# Side-chain chemistry at the interface of a minibinder and single-stranded DNA-binding protein

Target, single-stranded DNA-binding protein: MAGETVITIIGNLTADPELRTTRDGGAVANFSIAATPRVYDRQSQQWVDGDVLFLRCTAWRDLAEHCANSLAKGMRVIAQGRLQQRSYQAQDGSQRTVIELQVDEIGPSLRYATAQVRKMQSGGYQGGNANGGFGGNGDQQPQQAWQQSQAPADDPWSTPAEESEF

Starting minibinder, 74 residues: GKEIRAKKRKLRRSYMKQVSEISDEEEREKKRIREEYGEDAEEELEKLWEKYQEKFAKAYEEFQKQMEEIKAQQ

Modelled complex:
Amino acid sequence: MAGETVITIIGNLTADPELRTTRDGGAVANFSIAATPRVYDRQSQQWVDGDVLFLRCTAWRDLAEHCANSLAKGMRVIAQGRLQQRSYQAQDGSQRTVIELQVDEIGPSLRYATAQVRKMQSGGYQGGNANGGFGGNGDQQPQQAWQQSQAPADDPWSTPAEESEF
Amino acid sequence: GKEIRAKKRKLRRSYMKQVSEISDEEEREKKRIREEYGEDAEEELEKLWEKYQEKFAKAYEEFQKQMEEIKAQQ
Repeated sequence: MAGETVITIIGNLTADPELRTTRDGGAVANFSIAATPRVYDRQSQQWVDGDVLFLRCTAWRDLAEHCANSLAKGMRVIAQGRLQQRSYQAQDGSQRTVIELQVDEIGPSLRYATAQVRKMQSGGYQGGNANGGFGGNGDQQPQQAWQQSQAPADDPWSTPAEESEF
Repeated sequence: GKEIRAKKRKLRRSYMKQVSEISDEEEREKKRIREEYGEDAEEELEKLWEKYQEKFAKAYEEFQKQMEEIKAQQ
């Protein structure tokens, strides 16, 4: 926590989040966000697209399942998380650096869309990856309108989701 | 000058195309792995994620090197 670089990125998913199970049995979701900044070009006196930033993102545990069930290719999202840099030695002997975002918060951007939000019932449910309960096939990707089924009375927004583990 | 800006724009466009192709390739590989490995796909998908993180990083590094070479011509 201390010393980590927290950033916010706004952009579009390049593909549906890939939900998988770790060896520990936990959930993880992988996806990439493409963000194209607008920069002012002094010569044309116009705002133009700058270089696209592709950021590889990881979400963990319940957030991973919520991402997989709520987000889809092409959706514009706002994500906040911790940047992590890893260095490793490639097979050719060179040192390589990768930068990833460990996602703490993410939601659909409402700049060009509407959304319906379903409250999740905290505690008491049978495993985070129960069949289609929180994700999986029966509760697959969100529908075209990003609609979510209504949730029972427990209010997840008043009890902030715990961390993704890093 | 004008020639340098044109070179930068062409390089950016080429980089964007490359990244898009890598992303499409990754998606195809994810589908193949799930079809081929069934219950064992999880470990292979994790390996694929790392493989493609490396591919994206390599593409960016090459893009940056070429961009610096263009800037050195100013």

The site consists largely of β-strands and their adjoining loops. Binder helix 1 runs past target D51, V52, F54 and E18, while helix 2 crosses target R20, R56 and a patch formed by Y88, R96, V98 and E100. All structures and outcomes described here are computed, by predicting each complex and assessing its interface, and none is measured.

Each mutant is compared with the parent sequence, the best design up to that point. Residues belong to the binder unless identified as the target's.

## The charged margins and the target Y88 patch

R34M/E50L is predicted to weaken binding. R34 forms a salt bridge with target E18 and a hydrogen bond to the backbone of target L19, whereas methionine merely rests against target E18 and R20. L50 trades a salt bridge with target R86 for contact with target Y88. The pose shifts, and the lost charge pairs are a plausible cost.

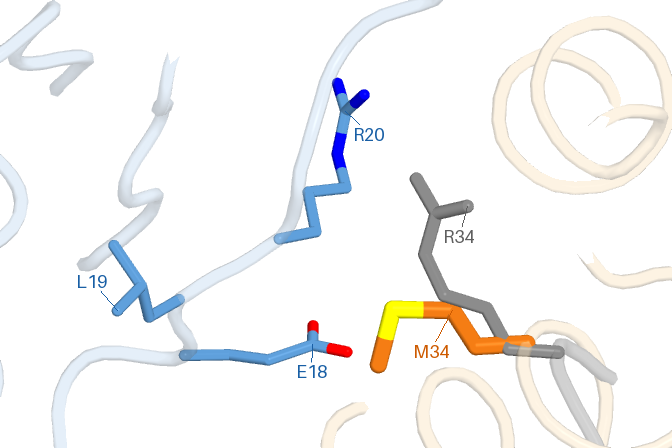
R34M near target E18, L19 and R20, with the old binder laid onto the new pose, the old side chain gray, the new one orange and target residues blue. Dashes in these pictures mark polar contacts in a single prediction; some don't hold up in repeat predictions, and the text doesn't count them.

E54V/F56K leaves predicted binding essentially unchanged. Valine gives up E54's contact with target Y88 and salt bridge to target R96, while residue 56 moves from target R56 to target F54. Because the binder adopts a different pose, this says little about either position in the original arrangement.

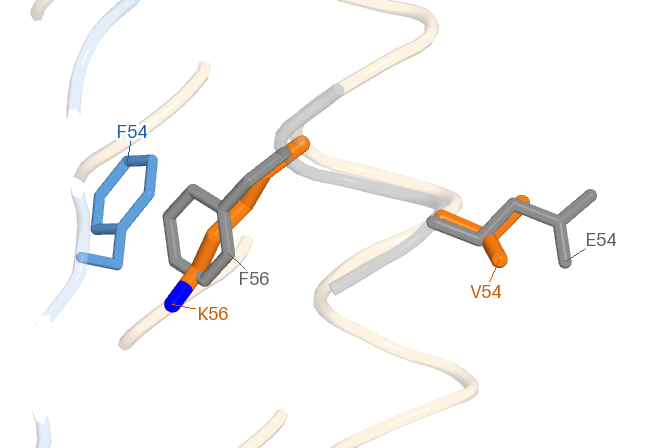
E54V/F56K with target F54, the old binder superposed on the new pose.

Q53E/E54A/A57S gives a predicted loss. Q53 hydrogen-bonds to target R56, E100 and the I99 backbone; glutamate instead pairs with target R86 but sits close to the like charge of target E100. A54 still touches target Y88 without bridging to target R96, and S57 bonds to the target T97 backbone. Repulsion and lost polar contacts may outweigh the additions.

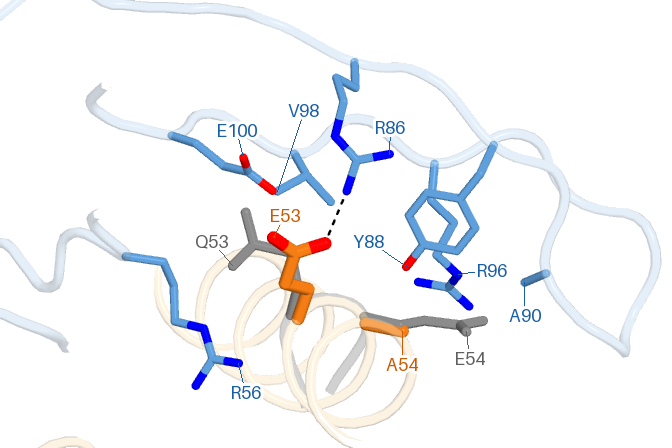
Q53E and E54A among target R56, R86, Y88, R96 and E100.

Binding is also predicted to weaken with E27M/E43Q/E54D. D54 retains the salt bridge to target R96 and adds hydrogen bonds to target Y88 and the Q91 backbone. However, M27 leaves target A15, and the shifted pose breaks R12's salt bridge to target D51. Residue 43 has no stable partner either way. Local additions can evidently accompany a poorer interface overall.

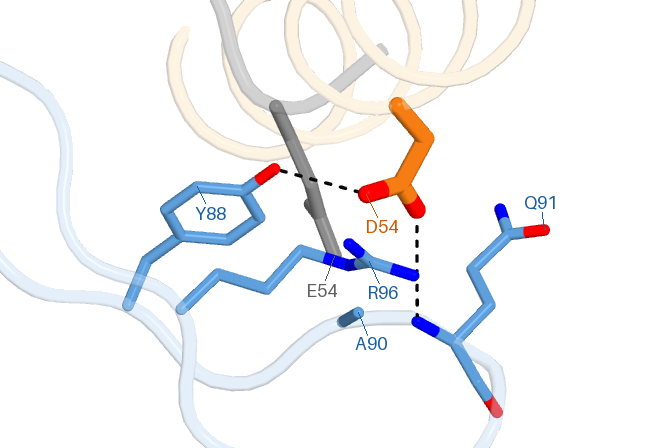
E54D beside target Y88, A90, Q91 and R96.

For R5Q/E42R, the outcome is a predicted loss. Residue 5 only grazes the target in either form. E42 lies against target R20 and T21 and bonds to the T21 backbone; arginine forfeits these contacts and approaches target R23. A positive charge probably suits this arginine-rich edge poorly.

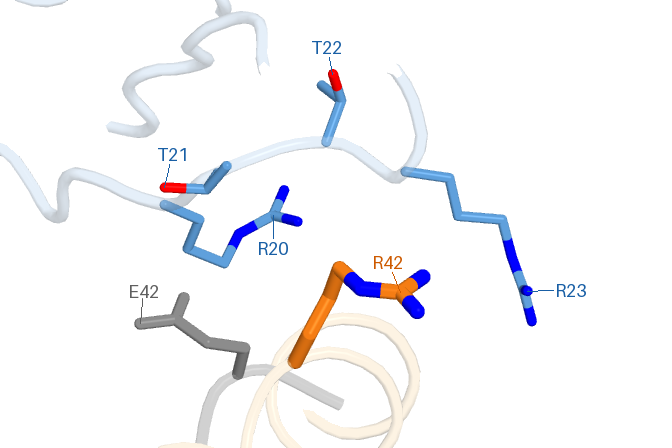
E42R alongside target R20, T21, T22 and R23.

Q53G/E61Q produces a predicted gain and becomes the parent sequence. Glycine abandons Q53's hydrogen bonds, but A57 now meets target V98, and E50 no longer lies near target E100 or pairs with target R86. Q61 replaces a salt bridge to target R96 with close contact and a bond to the target T97 backbone. Removing a side chain may let helix 2 settle better, although neither mutation is tested alone.

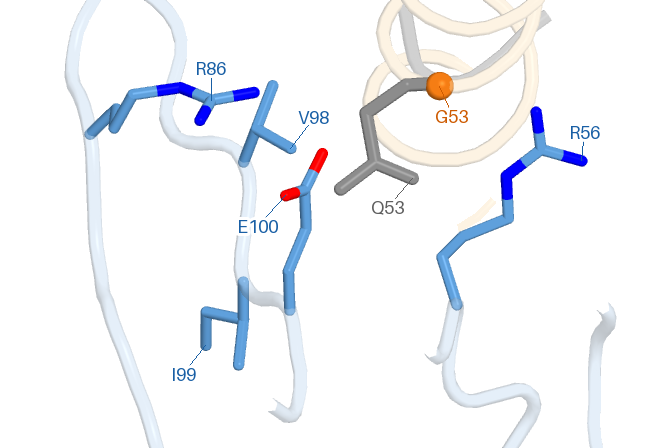
Q53G facing target R56, R86, V98, I99 and E100.

## Around target E18, R20 and F54

K30Y/K58V causes a large predicted loss. Like lysine, Y30 lies against target E18, and it adds a bond to the target L19 backbone, but R34's salt bridge to target E18 disappears and E26 comes close to that acidic residue. V58 remains marginal to the interface. Disturbed charge pairing may contribute, though the contacts do not clearly explain the size of the loss.

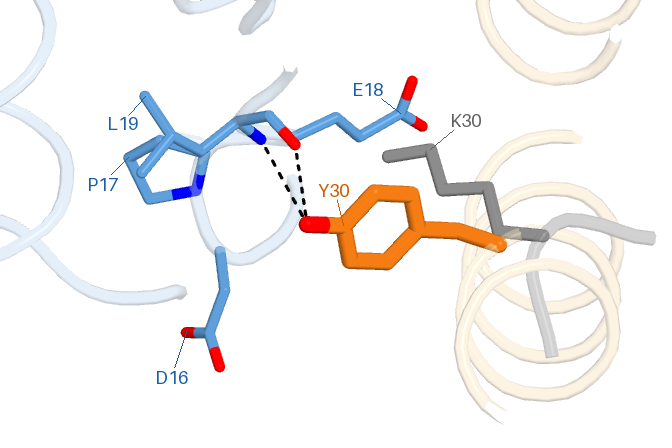
K30Y next to target D16, P17, E18 and L19.

Y15W/A57L is predicted to weaken binding. Tryptophan contacts target V52 in place of target F54, and leucine meets target T97 in place of target V98. E54 loses its close fit against target Y88, and Q61 its backbone bond. The larger side chains may displace useful contacts.

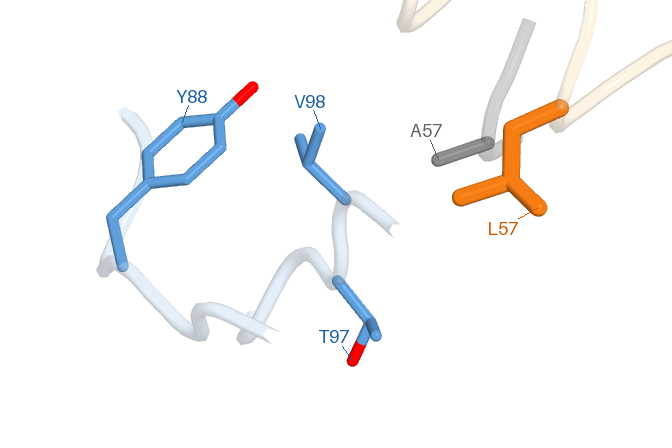
A57L near target Y88, T97 and V98.

A predicted loss also follows K30H/F56E. Histidine adds a hydrogen bond to target E18, and E56 forms a salt bridge with target R56, against which the phenylalanine rested. Both look favorable locally, yet R34 again loses its salt bridge to target E18, and E27 leaves target A15. The new bonds apparently do not compensate.

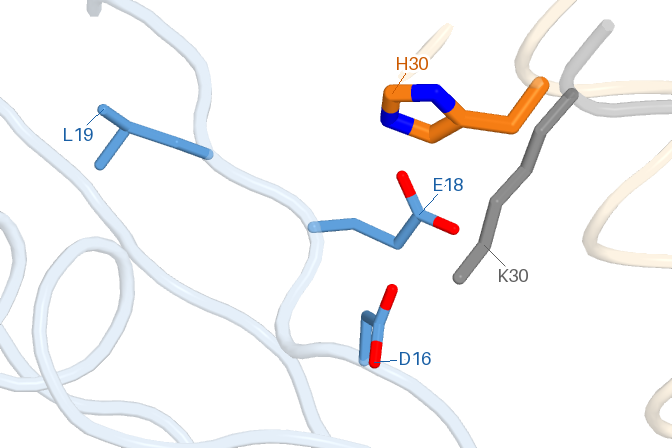
H30 of the K30H mutation with target D16, E18 and L19.

With Y15N/E46W, the predicted loss is large. The short, polar asparagine surrenders Y15's contact with target F54 and finds no replacement. W46 keeps contact with target R20 and reaches target V28, but R34's bond to the target L19 backbone is lost. Either the missing aromatic contact or the added bulk could be responsible.

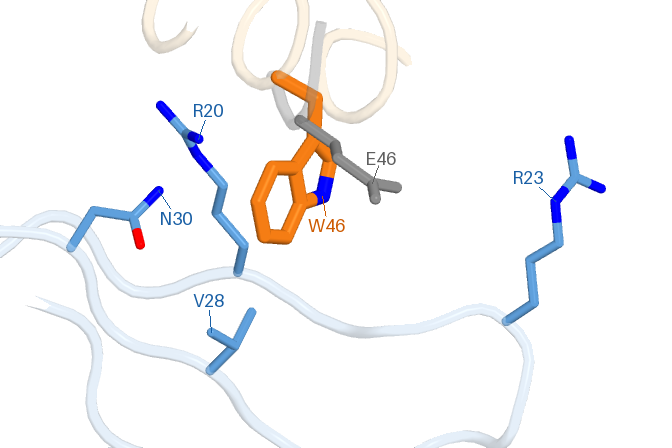
E46W among target R20, R23, V28 and N30.

V19I/E46Q/F63Y is predicted to strengthen binding, and all three mutations are carried forward. I19 preserves the hydrophobic contact with target F54. Q46 and Y63 keep their respective partners, target R20 and D51, and each adds a hydrogen bond to that partner. E42 also forms a salt bridge with target R20. These conservative changes plausibly refine an existing fit, though their contributions cannot be separated.

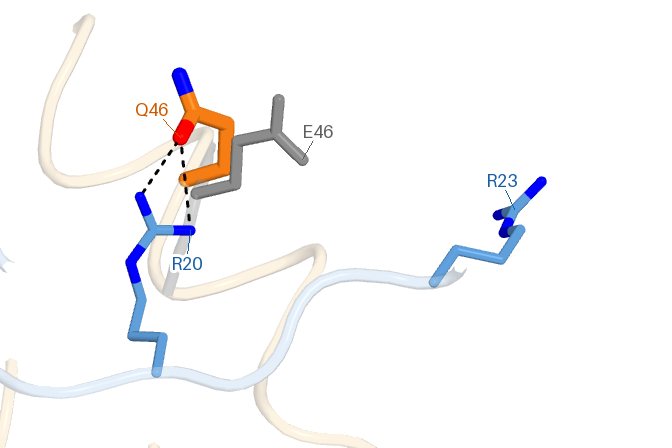
E46Q beside target R20 and R23.

## The target D51 loop and the strands beneath helix 2

R12N/E54L yields a predicted gain and becomes the parent sequence. N12 exchanges the salt bridge to target D51 for a bond to the target G50 backbone and contact with target V52, while Y63 switches its hydrogen bond to the target V52 backbone. L54 gives up polar bonds to target R86 and Y88 and nestles among target Y88, A90 and R96. Leucine may fill this patch better than the shorter residues tried earlier, although N12 could account for the gain.

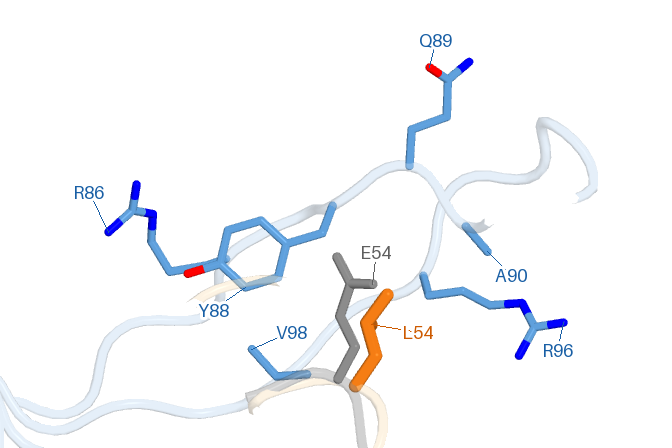
E54L amid target R86, Y88, A90, R96 and V98.

K30Y/A57Q is predicted to weaken binding. Q57 reaches further than alanine, meeting target V98 and bonding to the target T97 backbone. Y30 again adds its bond to the target L19 backbone, while R34's salt bridge to target E18 and E27's contact with target A15 disappear. This recurring disruption suggests that the cost lies at position 30.

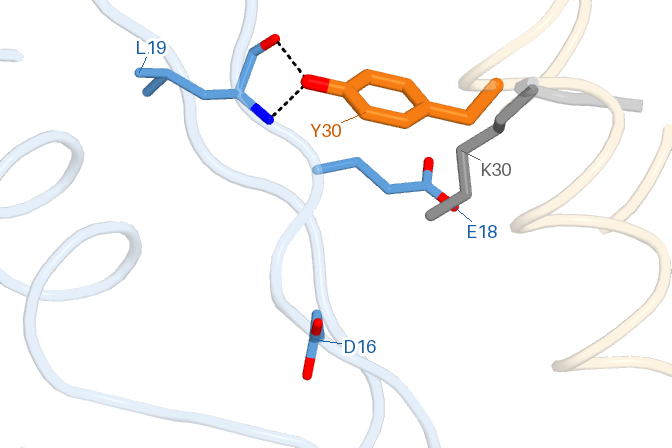
K30Y with target D16, E18 and L19.

K30Y/E68A likewise gives a predicted loss. Residue 68 has no persistent target contact before or after, and Y30 brings the same backbone bond and the same losses at R34 and E27. The tyrosine is therefore the likelier cause, although alanine could act through the binder's own structure.

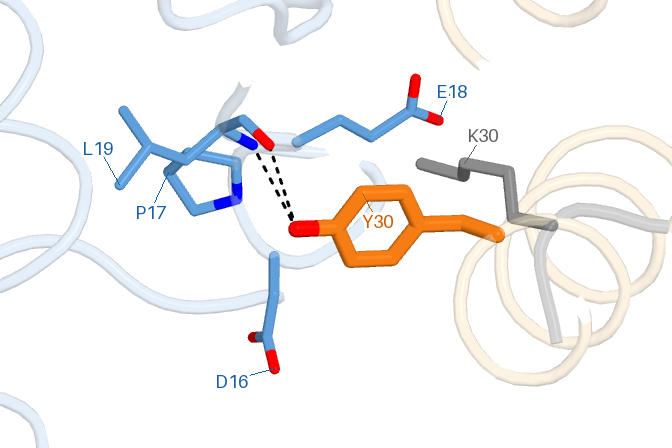
K30Y alongside target D16, P17, E18 and L19.

A57Q/Q61E makes no appreciable difference to predicted binding. Q57 makes fuller contact with target V98 than alanine does, while residue 61, no longer engaged in this parent, stays unengaged as glutamate. The apparent tolerance of Q57 supports attributing the K30Y/A57Q loss to tyrosine.

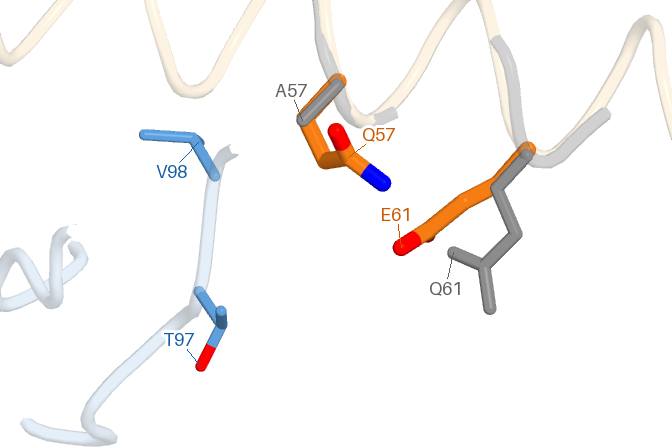
A57Q/Q61E near target T97 and V98.

## The target D51 and K73 loops

N12Y/F56H results in a predicted loss. Tyrosine leans on target D51, giving up N12's bond to the target G50 backbone and contact with target V52. Histidine only brushes target R56, whereas phenylalanine lies against both target F54 and R56. Y63 also loses its bond to the target V52 backbone. Poorer fit at either mutated position could explain the result.

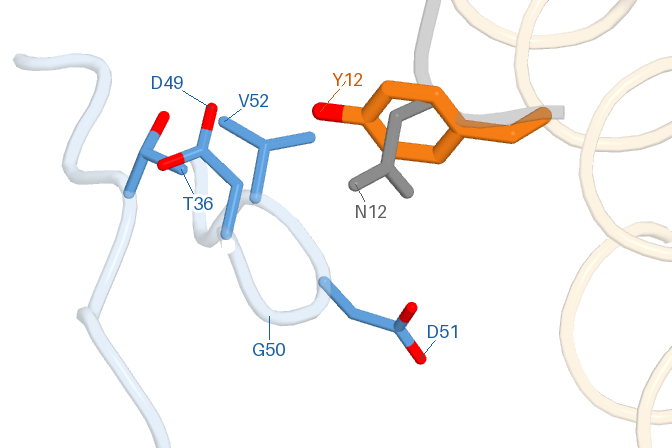
N12Y beside target D49, G50, D51 and V52.

Predicted binding holds level with S20Y/K30Y/K71R. Y20 reaches target T14 and K73, where serine has no stable contact, and R71 preserves the lysine's salt bridge to target D51. Y30 once more coincides with loss of R34's salt bridge to target E18. The added surface at position 20 may offset that cost, but the parent sequence is retained.

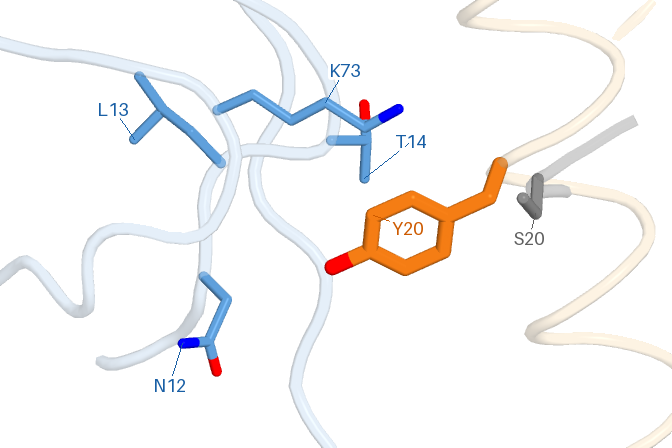
S20Y near target N12, L13, T14 and K73.

## The interface as a whole

The best design carries R12N/V19I/E46Q/Q53G/E54L/E61Q/F63Y. It shows a large predicted gain over the starting sequence, and its interface is modelled with confidence.

Final sequence: GKEIRAKKRKLNRSYMKQISEISDEEEREKKRIREEYGEDAEEELQKLWEKYGLKFAKAYQEYQKQMEEIKAQQ

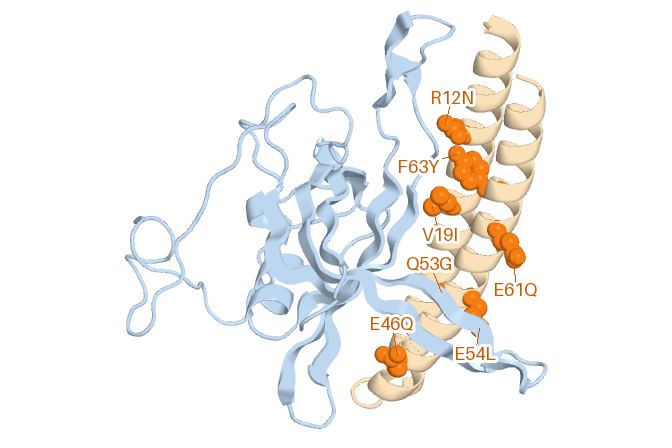
The final complex, with the target pale blue, the binder pale orange and side chains that differ from the start as orange spheres.

The predictions favor a nonpolar center bordered by matched polar contacts. Y15, M16, I19 and F56 cover target V52 and F54, and leucine at position 54 fits among target Y88, A90 and R96. W49, never varied, lies across target N30, R56 and C57. Glycine is favored at position 53 and alanine suffices at 57. At the target D51 loop, the preferred arrangement has asparagine at 12 and tyrosine at 63 bonding to the backbone, with a basic residue at 71.

At the margins, the predictions favor K30 and R34 beside target E18, and an acidic residue at 42 with glutamine at 46 facing target R20. They disfavor replacements at 30 that disrupt R34's salt bridge, positive charge at 42, and negative charge at 53 near target E100. Bulky aromatics at 12 or 46 and substitutions for Y15 also appear only in mutants with predicted losses. Because the mutations occur in combination, these preferences remain inferences, and any new hydrogen bond is best weighed against the contacts it displaces.